The surface that the binder covered on the multifunctional methyltransferase subunit TRM112-like protein took in the start of the chain, nearby helices and a stretch close to the C-terminus. It mixed hydrophobic side chains with basic residues and exposed backbone.

Target sequence: MKLLTHNMLKSHVKGVKDGYPLRLSASKVELKEVTFNADFVVRMLDRIVWPVLRQTAIEIGQGDNLPTDIPADAATNEEFLRAMHHVLLEVLVLEGELECPETGRKFPIKKGIPNMLLDEDEV

The starting binder was a nanobody, numbered here sequentially along its chain: QVQLVESGGGLVQPGGRLRLSCAASGFTGPIFLMQWYRQSPGTERELVAAIELYDDSADYGDSVKGRFTISRDNAKTTVYLEMNSLKPEDTATYYCSAADTRGIYWGRGTQVTVSS

Folding the sequences together gives this model.
């Protein structure tokens, strides 16, 4: 699971008001090189929740050189865009768990794939 | 109204192939993740494959790796599961799921039966 996927996911368990962010417990993390695409990263600047991405990266030991806030010049700041690219796309959670922050409903991550399956009575 | 429609299931002999399709419609935002699950009677649901639609990166369950391929149609929000070298243990109902920023959505499933 890429940290981009974690940033986008939220809990839709029945009765949940704000299922975001999912709590991440990462037991196995792997780094995988991804070809840098500046245009993609620029498009993601207004789609992601930066504080969540940054905090998650820090917690798993990948938070080096991450500013507290997105820089005002982010769209042309190659150093920042490459740092964001790294944590967004190159950090893979292979084993771990996602947890709903309101209900404690758990979603396992196995072989890099988050299991987001809900039962019929949970939707 | 969001819909996921699976198709391509059926009866096939061992060693055969099938192509499952999942057509997504009614989404108001971009889909970023699509997954295939399967379930046989008396077993737990198994995650088969996933594709991240922003870069087409794919991941597979161990039981299908090297035999199954997930892909998508760039012109449509349709995701495929190419199933090769099918075995009797691949017999299951196959479910599609999709995620956008508003939710996780499920198809009704399509039956795959691998039998002589």
């Amino acid at each position: 699971m890429k940290l981009l996927t974690h940033n986008m996911l939220k809990s839709h368990v029945k009765g949940v008001k704000d299922g975001y962010p999912l709590r991440l417990s990462a037991s196995k993390v792997e780094l995988k090189e991804v070809t840098f695409n500046a245009d993609f990263v620029v498009r993601m600047l207004d789609r992601i929740v930066w504080p969540v991405l940054r905090q998650t990266a820090i917690e798993i030991g990948q938070g080096d050189n991450l500013p507290t806030d997105i820089p005002a010049d982010a769209a042309t700041n190659e150093e920042f865009l490459r740092a964001m690219h790294h944590v967004l796309l190159e950090v893979l959670v292979l084993e771990g768990e996602l947890e709903c922050p309101e209900t404690g409903r758990k979603f396992p991550i196995k072989k890099g794939i988050p299991n987001m399956l809900l039962d019929e009575d949970e939707v | 109204q969001v819909q996921l429609v699976e198709s391509g299931g059926g009866l096939v002999q061992p060693g055969g192939r099938l192509r499952l399709s999942c057509a997504a419609s009614g989404f108001t935002g971009p889909i970023f993740l699509m997954q295939w699950y399967r379930q046989s009677p008396g077993t737990e649901r198994e995650l088969v494959a996933a594709i991240e639609l922003y870069d087409d990166s794919a991941d597979y369950g161990d039981s299908v790796k090297g035999r199954f391929t997930i892909s998508r149609d760039n012109a449509k929000t349709t995701v495929y599961l190419e199933m090769n070298s099918l075995k009797p243990e691949d017999t299951a109902t196959y479910y599609c799921s999709a995620a956008d920023t508003r939710g996780i959505y499920w198809g009704r499933g399509t039956q795959v039966t691998v039998s002589s």

All structures and effects on binding were computed, and none was tested by experiment.

At the outset, the nanobody's CDR1 lay against target M8 and L9, CDR2 against K2, L4, T5 and F40, and CDR3 against H12 and M116. Its framework reached target K111, I113 and L117. Each variant was built on the best design so far, the incumbent, and compared with it.

The first variant combined Y54F in CDR2 with T101R in CDR3. Binder Y54 had rested on target L4 and F40, while T101 only grazed M8 and K10. The variant showed improved predicted binding and became the incumbent. F54 added target M8 and M44 to its neighbors, and R101 lay against M8. Shedding a hydroxyl may have suited the hydrophobic patch, and arginine offered longer reach, but this comparison could not divide the credit.

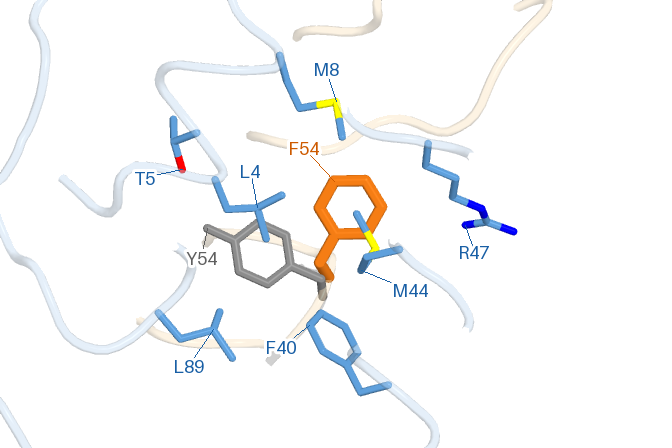
Y54F beside target L4, M8, F40 and M44, with the old side chain gray, the new one orange and target residues blue. The close-ups each come from a single predicted structure, whose polar contacts are dashed; the text goes by what most predictions agree on, which may be fewer bonds.

F32L in CDR1 came together with the reversion F54Y. Binder F32 had touched target M8 and L9, and F54 the patch of L4, M8, F40 and M44. When both were introduced, predicted binding was greatly weakened, and no reliable complex emerged. Tyrosine had been accommodated in the starting design, which cast suspicion on the loss of the ring at 32, although neither change was isolated.

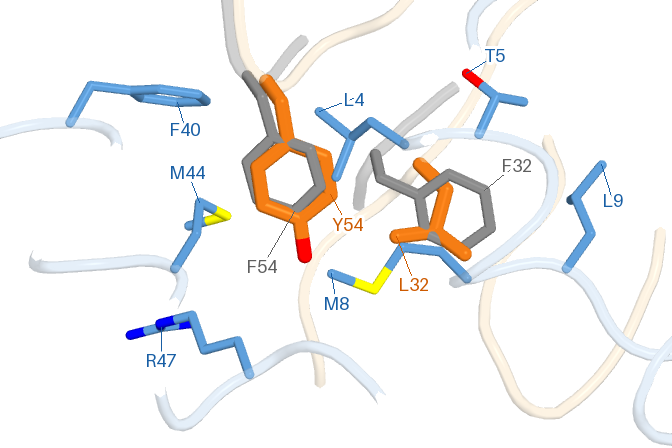
F32L and F54Y near target L4, M8, L9, F40 and M44.

E52T shortened a CDR2 glutamate that lay against target K2 and hydrogen-bonded to T5. Predicted affinity was severely compromised, and the binder could not be placed with confidence. Threonine probably lacked both the reach and the negative charge to serve this site beside a lysine.

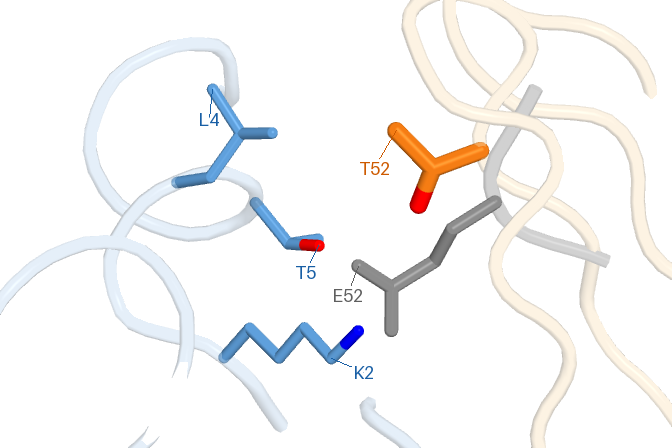
E52T near target K2, L4 and T5.

E52Y replaced the same partner of K2 and T5 with an aromatic residue. Swapped into the incumbent, it impaired predicted binding. The tyrosine hydrogen-bonded to target K2 and met L4, F40 and L89, but the nanobody shifted. Binder Q35 lost its bond to the backbone of target P114, and binder Y37 its packing on L117. The local gains apparently came at the expense of the wider fit.

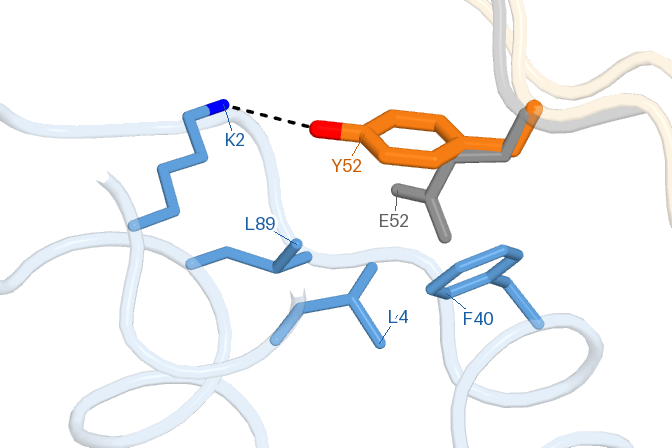
E52Y with target K2, L4, F40 and L89, the old binder laid onto the new pose.

F32M was paired with R102K in CDR3. Binder F32 had covered target M8 and L9, whereas R102 only brushed H12. The variant showed sharply reduced predicted binding. M32 kept M8 and traded L9 for L4, K102 stayed marginal near K10 and H12, and binder L33 gained contact with T5. Replacing a rigid ring with a flexible chain seemed the likelier cost, though the pairing left this uncertain.

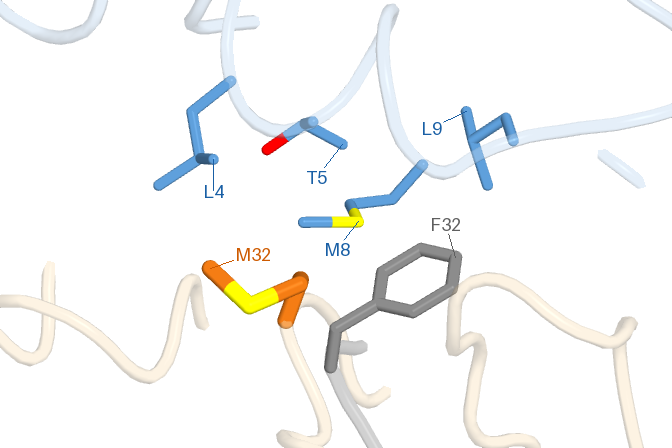
F32M near target L4, T5, M8 and L9.

G103D added a side chain where CDR3 had scarcely reached target H12. With this change, predicted binding improved, and the variant became the incumbent. The aspartate lay against H12 and hydrogen-bonded to it, while binder Y37 lost its packing on L117. A carboxylate is a good partner for a histidine's hydrogen-bond donor, which plausibly accounted for the gain.

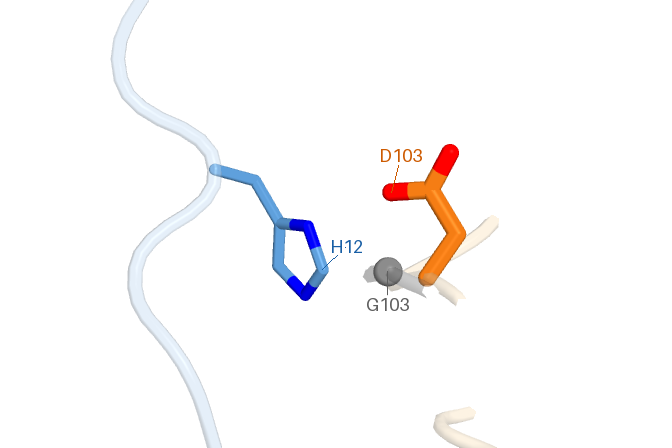
G103D beside target H12.

L33Y enlarged a CDR1 residue that had only glancing contact with target T5, L9 and P114. Predicted affinity fell steeply. The tyrosine settled on T5 and P114, and binder Y37 regained L117, but binder R101 lost a hydrogen bond that it made in the incumbent to the backbone of target N7. The ring may have been too bulky to fit without disturbing CDR3.

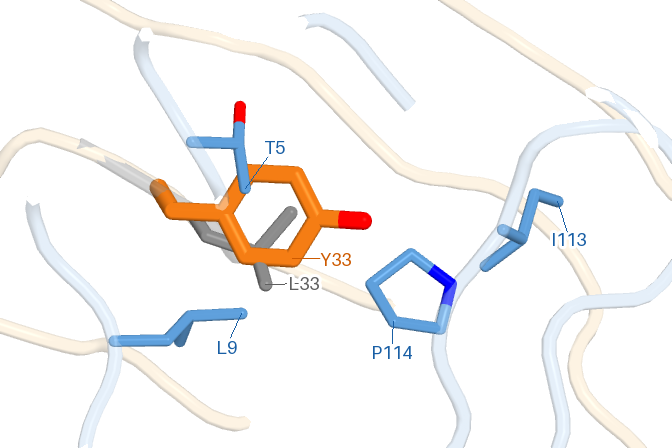
L33Y among target T5, L9, I113 and P114.

E52H put histidine in place of the glutamate that met target K2 and T5. In the incumbent, this change badly impaired predicted binding. The histidine touched T5 and preserved a hydrogen bond to it, but no longer engaged K2, and binder R101 again lost the N7 backbone. All the replacements at 52 had removed the negative charge, suggesting that a hydrogen bond alone was not enough beside this lysine.

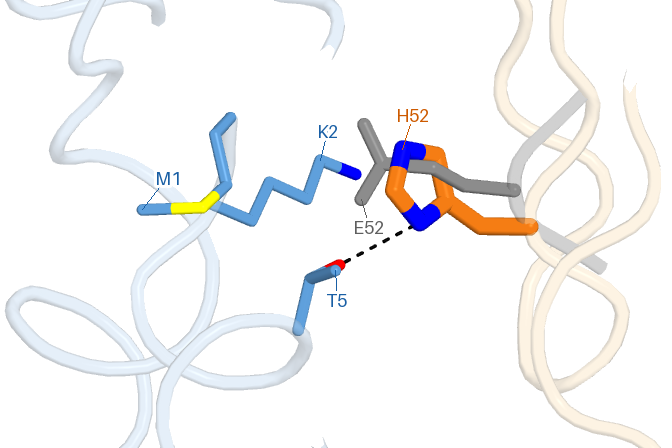
E52H near target M1, K2 and T5.

F32I was combined with S57G in CDR2. Binder F32 by then contacted target T5, M8 and L9, and S57 hydrogen-bonded to K2. The variant showed reduced predicted binding. I32 lost L9, G57 hardly reached K2, and binder R101 gave up its bond to the N7 backbone. Binder E52 gained a bond to the K2 backbone and Y37 recovered L117, apparently without compensating. Either change could have been responsible.

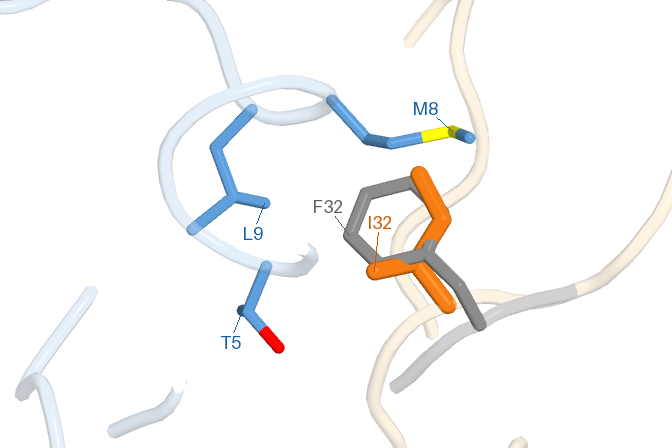
F32I beside target T5, M8 and L9.

R101T restored the original threonine. The arginine had lain on target M8 and hydrogen-bonded to N7 and to the backbones of N7 and R47. When it alone was reverted, predicted binding weakened. Threonine merely skimmed M8 and K10, suggesting that arginine contributed by carrying hydrogen-bond donors to groups beyond a short residue's reach.

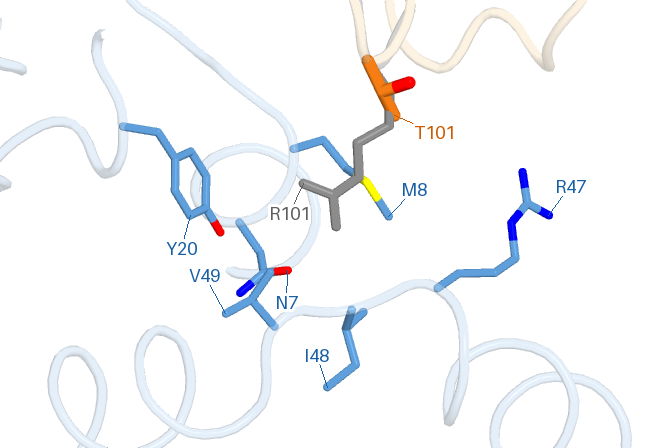
R101T near target N7, M8, Y20 and R47.

D59G removed a CDR2 side chain that pressed on target I113. Predicted affinity improved, and this variant took over as incumbent. Glycine made little contact with I113, so new packing did not explain the result. The benefit may have come from no longer holding a carboxylate, which prefers water, against a hydrocarbon side chain.

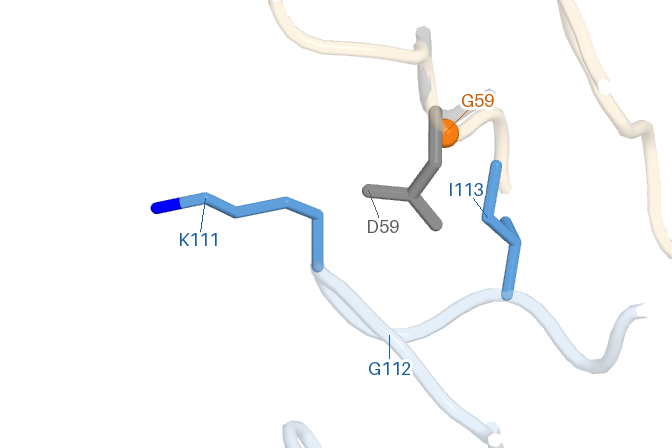
D59G beside target K111, G112 and I113.

R102T replaced an arginine at the fringe of target K10 and H12. The change left predicted binding essentially unaltered and was not kept. Threonine was just as peripheral, consistent with a side chain that contributed little to recognition.

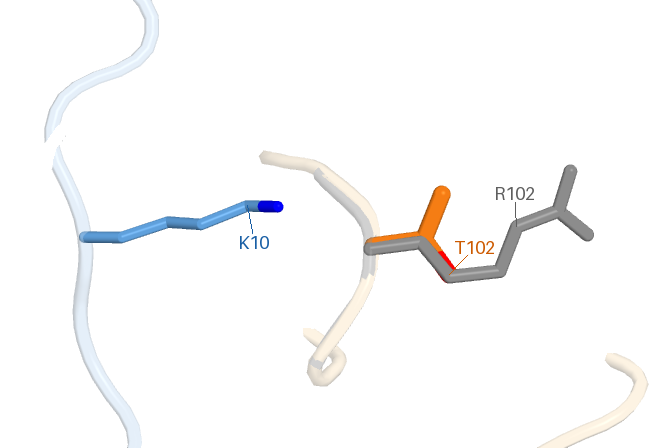
R102T near target K10.

G29S in CDR1 came with A99P in CDR3, neither old residue having had steady contact with the target. The variant showed improved predicted binding and became the incumbent. S29 remained off the surface, while P99 nestled against target L9 and M116. Binder P30 gained R47, F32 exchanged T5 and L9 for L4 and M44, and F54 left M8. Proline may have filled a hydrophobic gap and stiffened the loop, but an indirect contribution from serine could not be excluded.

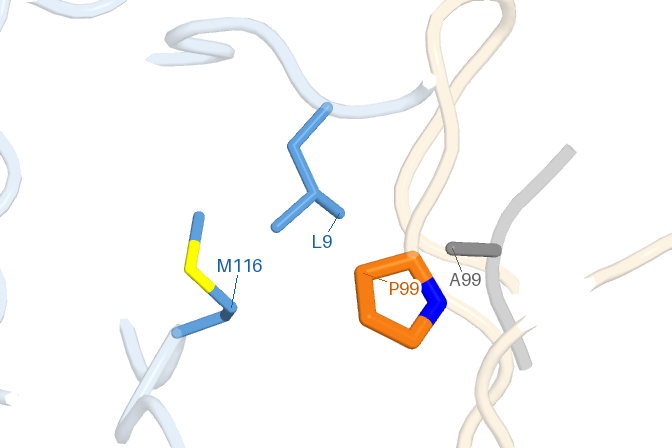
A99P beside target L9 and M116.

A50F enlarged a CDR2 alanine that rested on target I113. When it was introduced, predicted binding was greatly weakened. The phenylalanine also touched I113, so the contacts offered no clear explanation. Crowding in a space suited to a methyl group was one possibility.

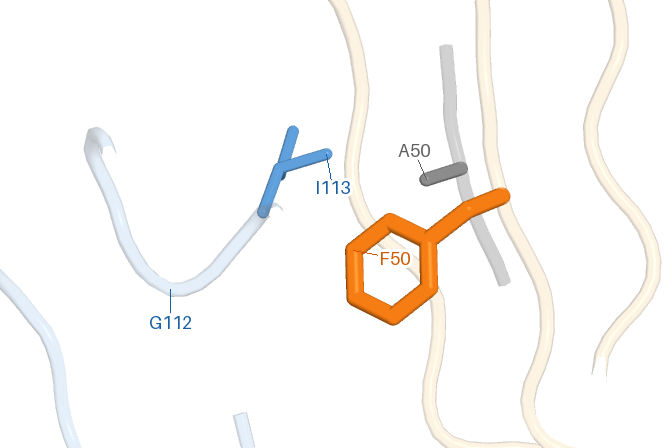
A50F next to target G112 and I113.

G59A was paired with R101P. Binder G59 had barely reached target I113, while R101 bonded to N7 and the backbones of N7, M8 and R47, and lay on M8 and Y20. Predicted affinity was heavily compromised. A59 contacted I113, but P101 only grazed K10 and H12. Elsewhere, binder F32 moved from L4 and M44 to L9, L33 lost T5, F54 regained M8, and D55 packed against K2. Proline has neither arginine's side-chain donors nor a backbone NH, making it the likelier cause, though alanine was not tested alone.

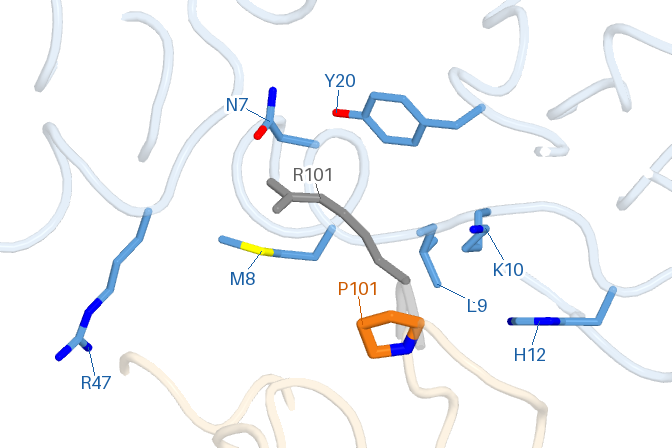
R101P near target N7, M8, K10, H12, Y20 and R47.

F54W enlarged the ring that now sat among target K2, V34, F40 and L89. Swapped into the incumbent, it impaired predicted binding. Tryptophan retained only F40 and took up L4, which binder F32 lost. The larger ring seemingly fitted the patch less well and competed with its neighbor.

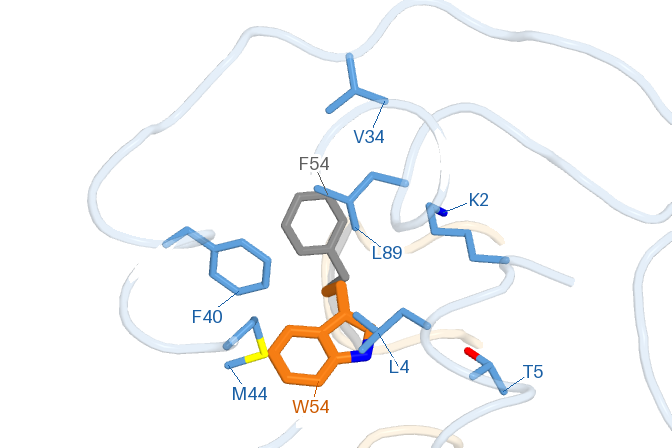
F54W among target K2, L4, V34, F40 and L89.

The best design overall carried G29S, Y54F, D59G, A99P, T101R and G103D. It had a confidently modeled interface and was predicted to bind far better than the starting nanobody.

Final sequence: QVQLVESGGGLVQPGGRLRLSCAASGFTSPIFLMQWYRQSPGTERELVAAIELFDDSAGYGDSVKGRFTISRDNAKTTVYLEMNSLKPEDTATYYCSAPDRRDIYWGRGTQVTVSS

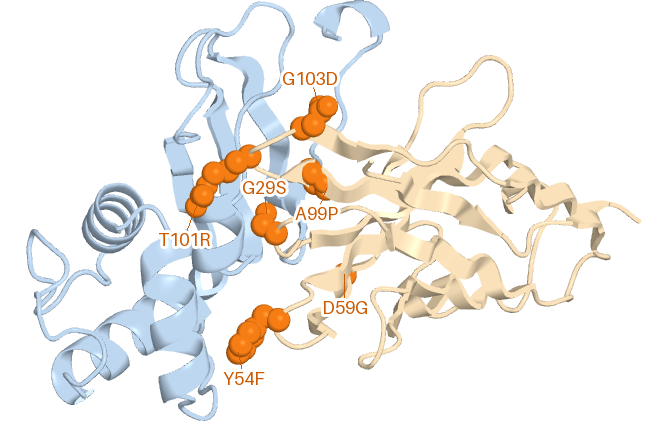
The final complex, with the target pale blue, the binder pale orange and side chains that differ from the start as orange spheres.

Taken together, the predictions favored closely fitted hydrophobic groups flanked by specific polar partners. Phenylalanine at binder 32 covered target L4, M8 and M44, and phenylalanine at 54 met V34, F40 and L89. Proline at 99 bridged L9 and M116, although the evidence for both 32 and 99 came only from paired changes. Target K2 was best served by glutamate at 52, accompanied by binder D55 and S57. Arginine at 101 supplied long-reaching donors for N7 and nearby backbone, and aspartate at 103 was favored near H12, though its direct bond did not persist in the final model. Binder Q35, Y37, R45, L47 and W106 held the target stretch from I113 to L117, but were never varied.

Opposite target I113, the predictions favored small residues, alanine at 50 and glycine at 59, while position 102 tolerated threonine. They disfavored aromatic bulk at 33 and 50, tryptophan at 54, loss of the acid at 52 and shortening of the arginine at 101. New local contacts were a poor guide whenever they displaced established ones elsewhere.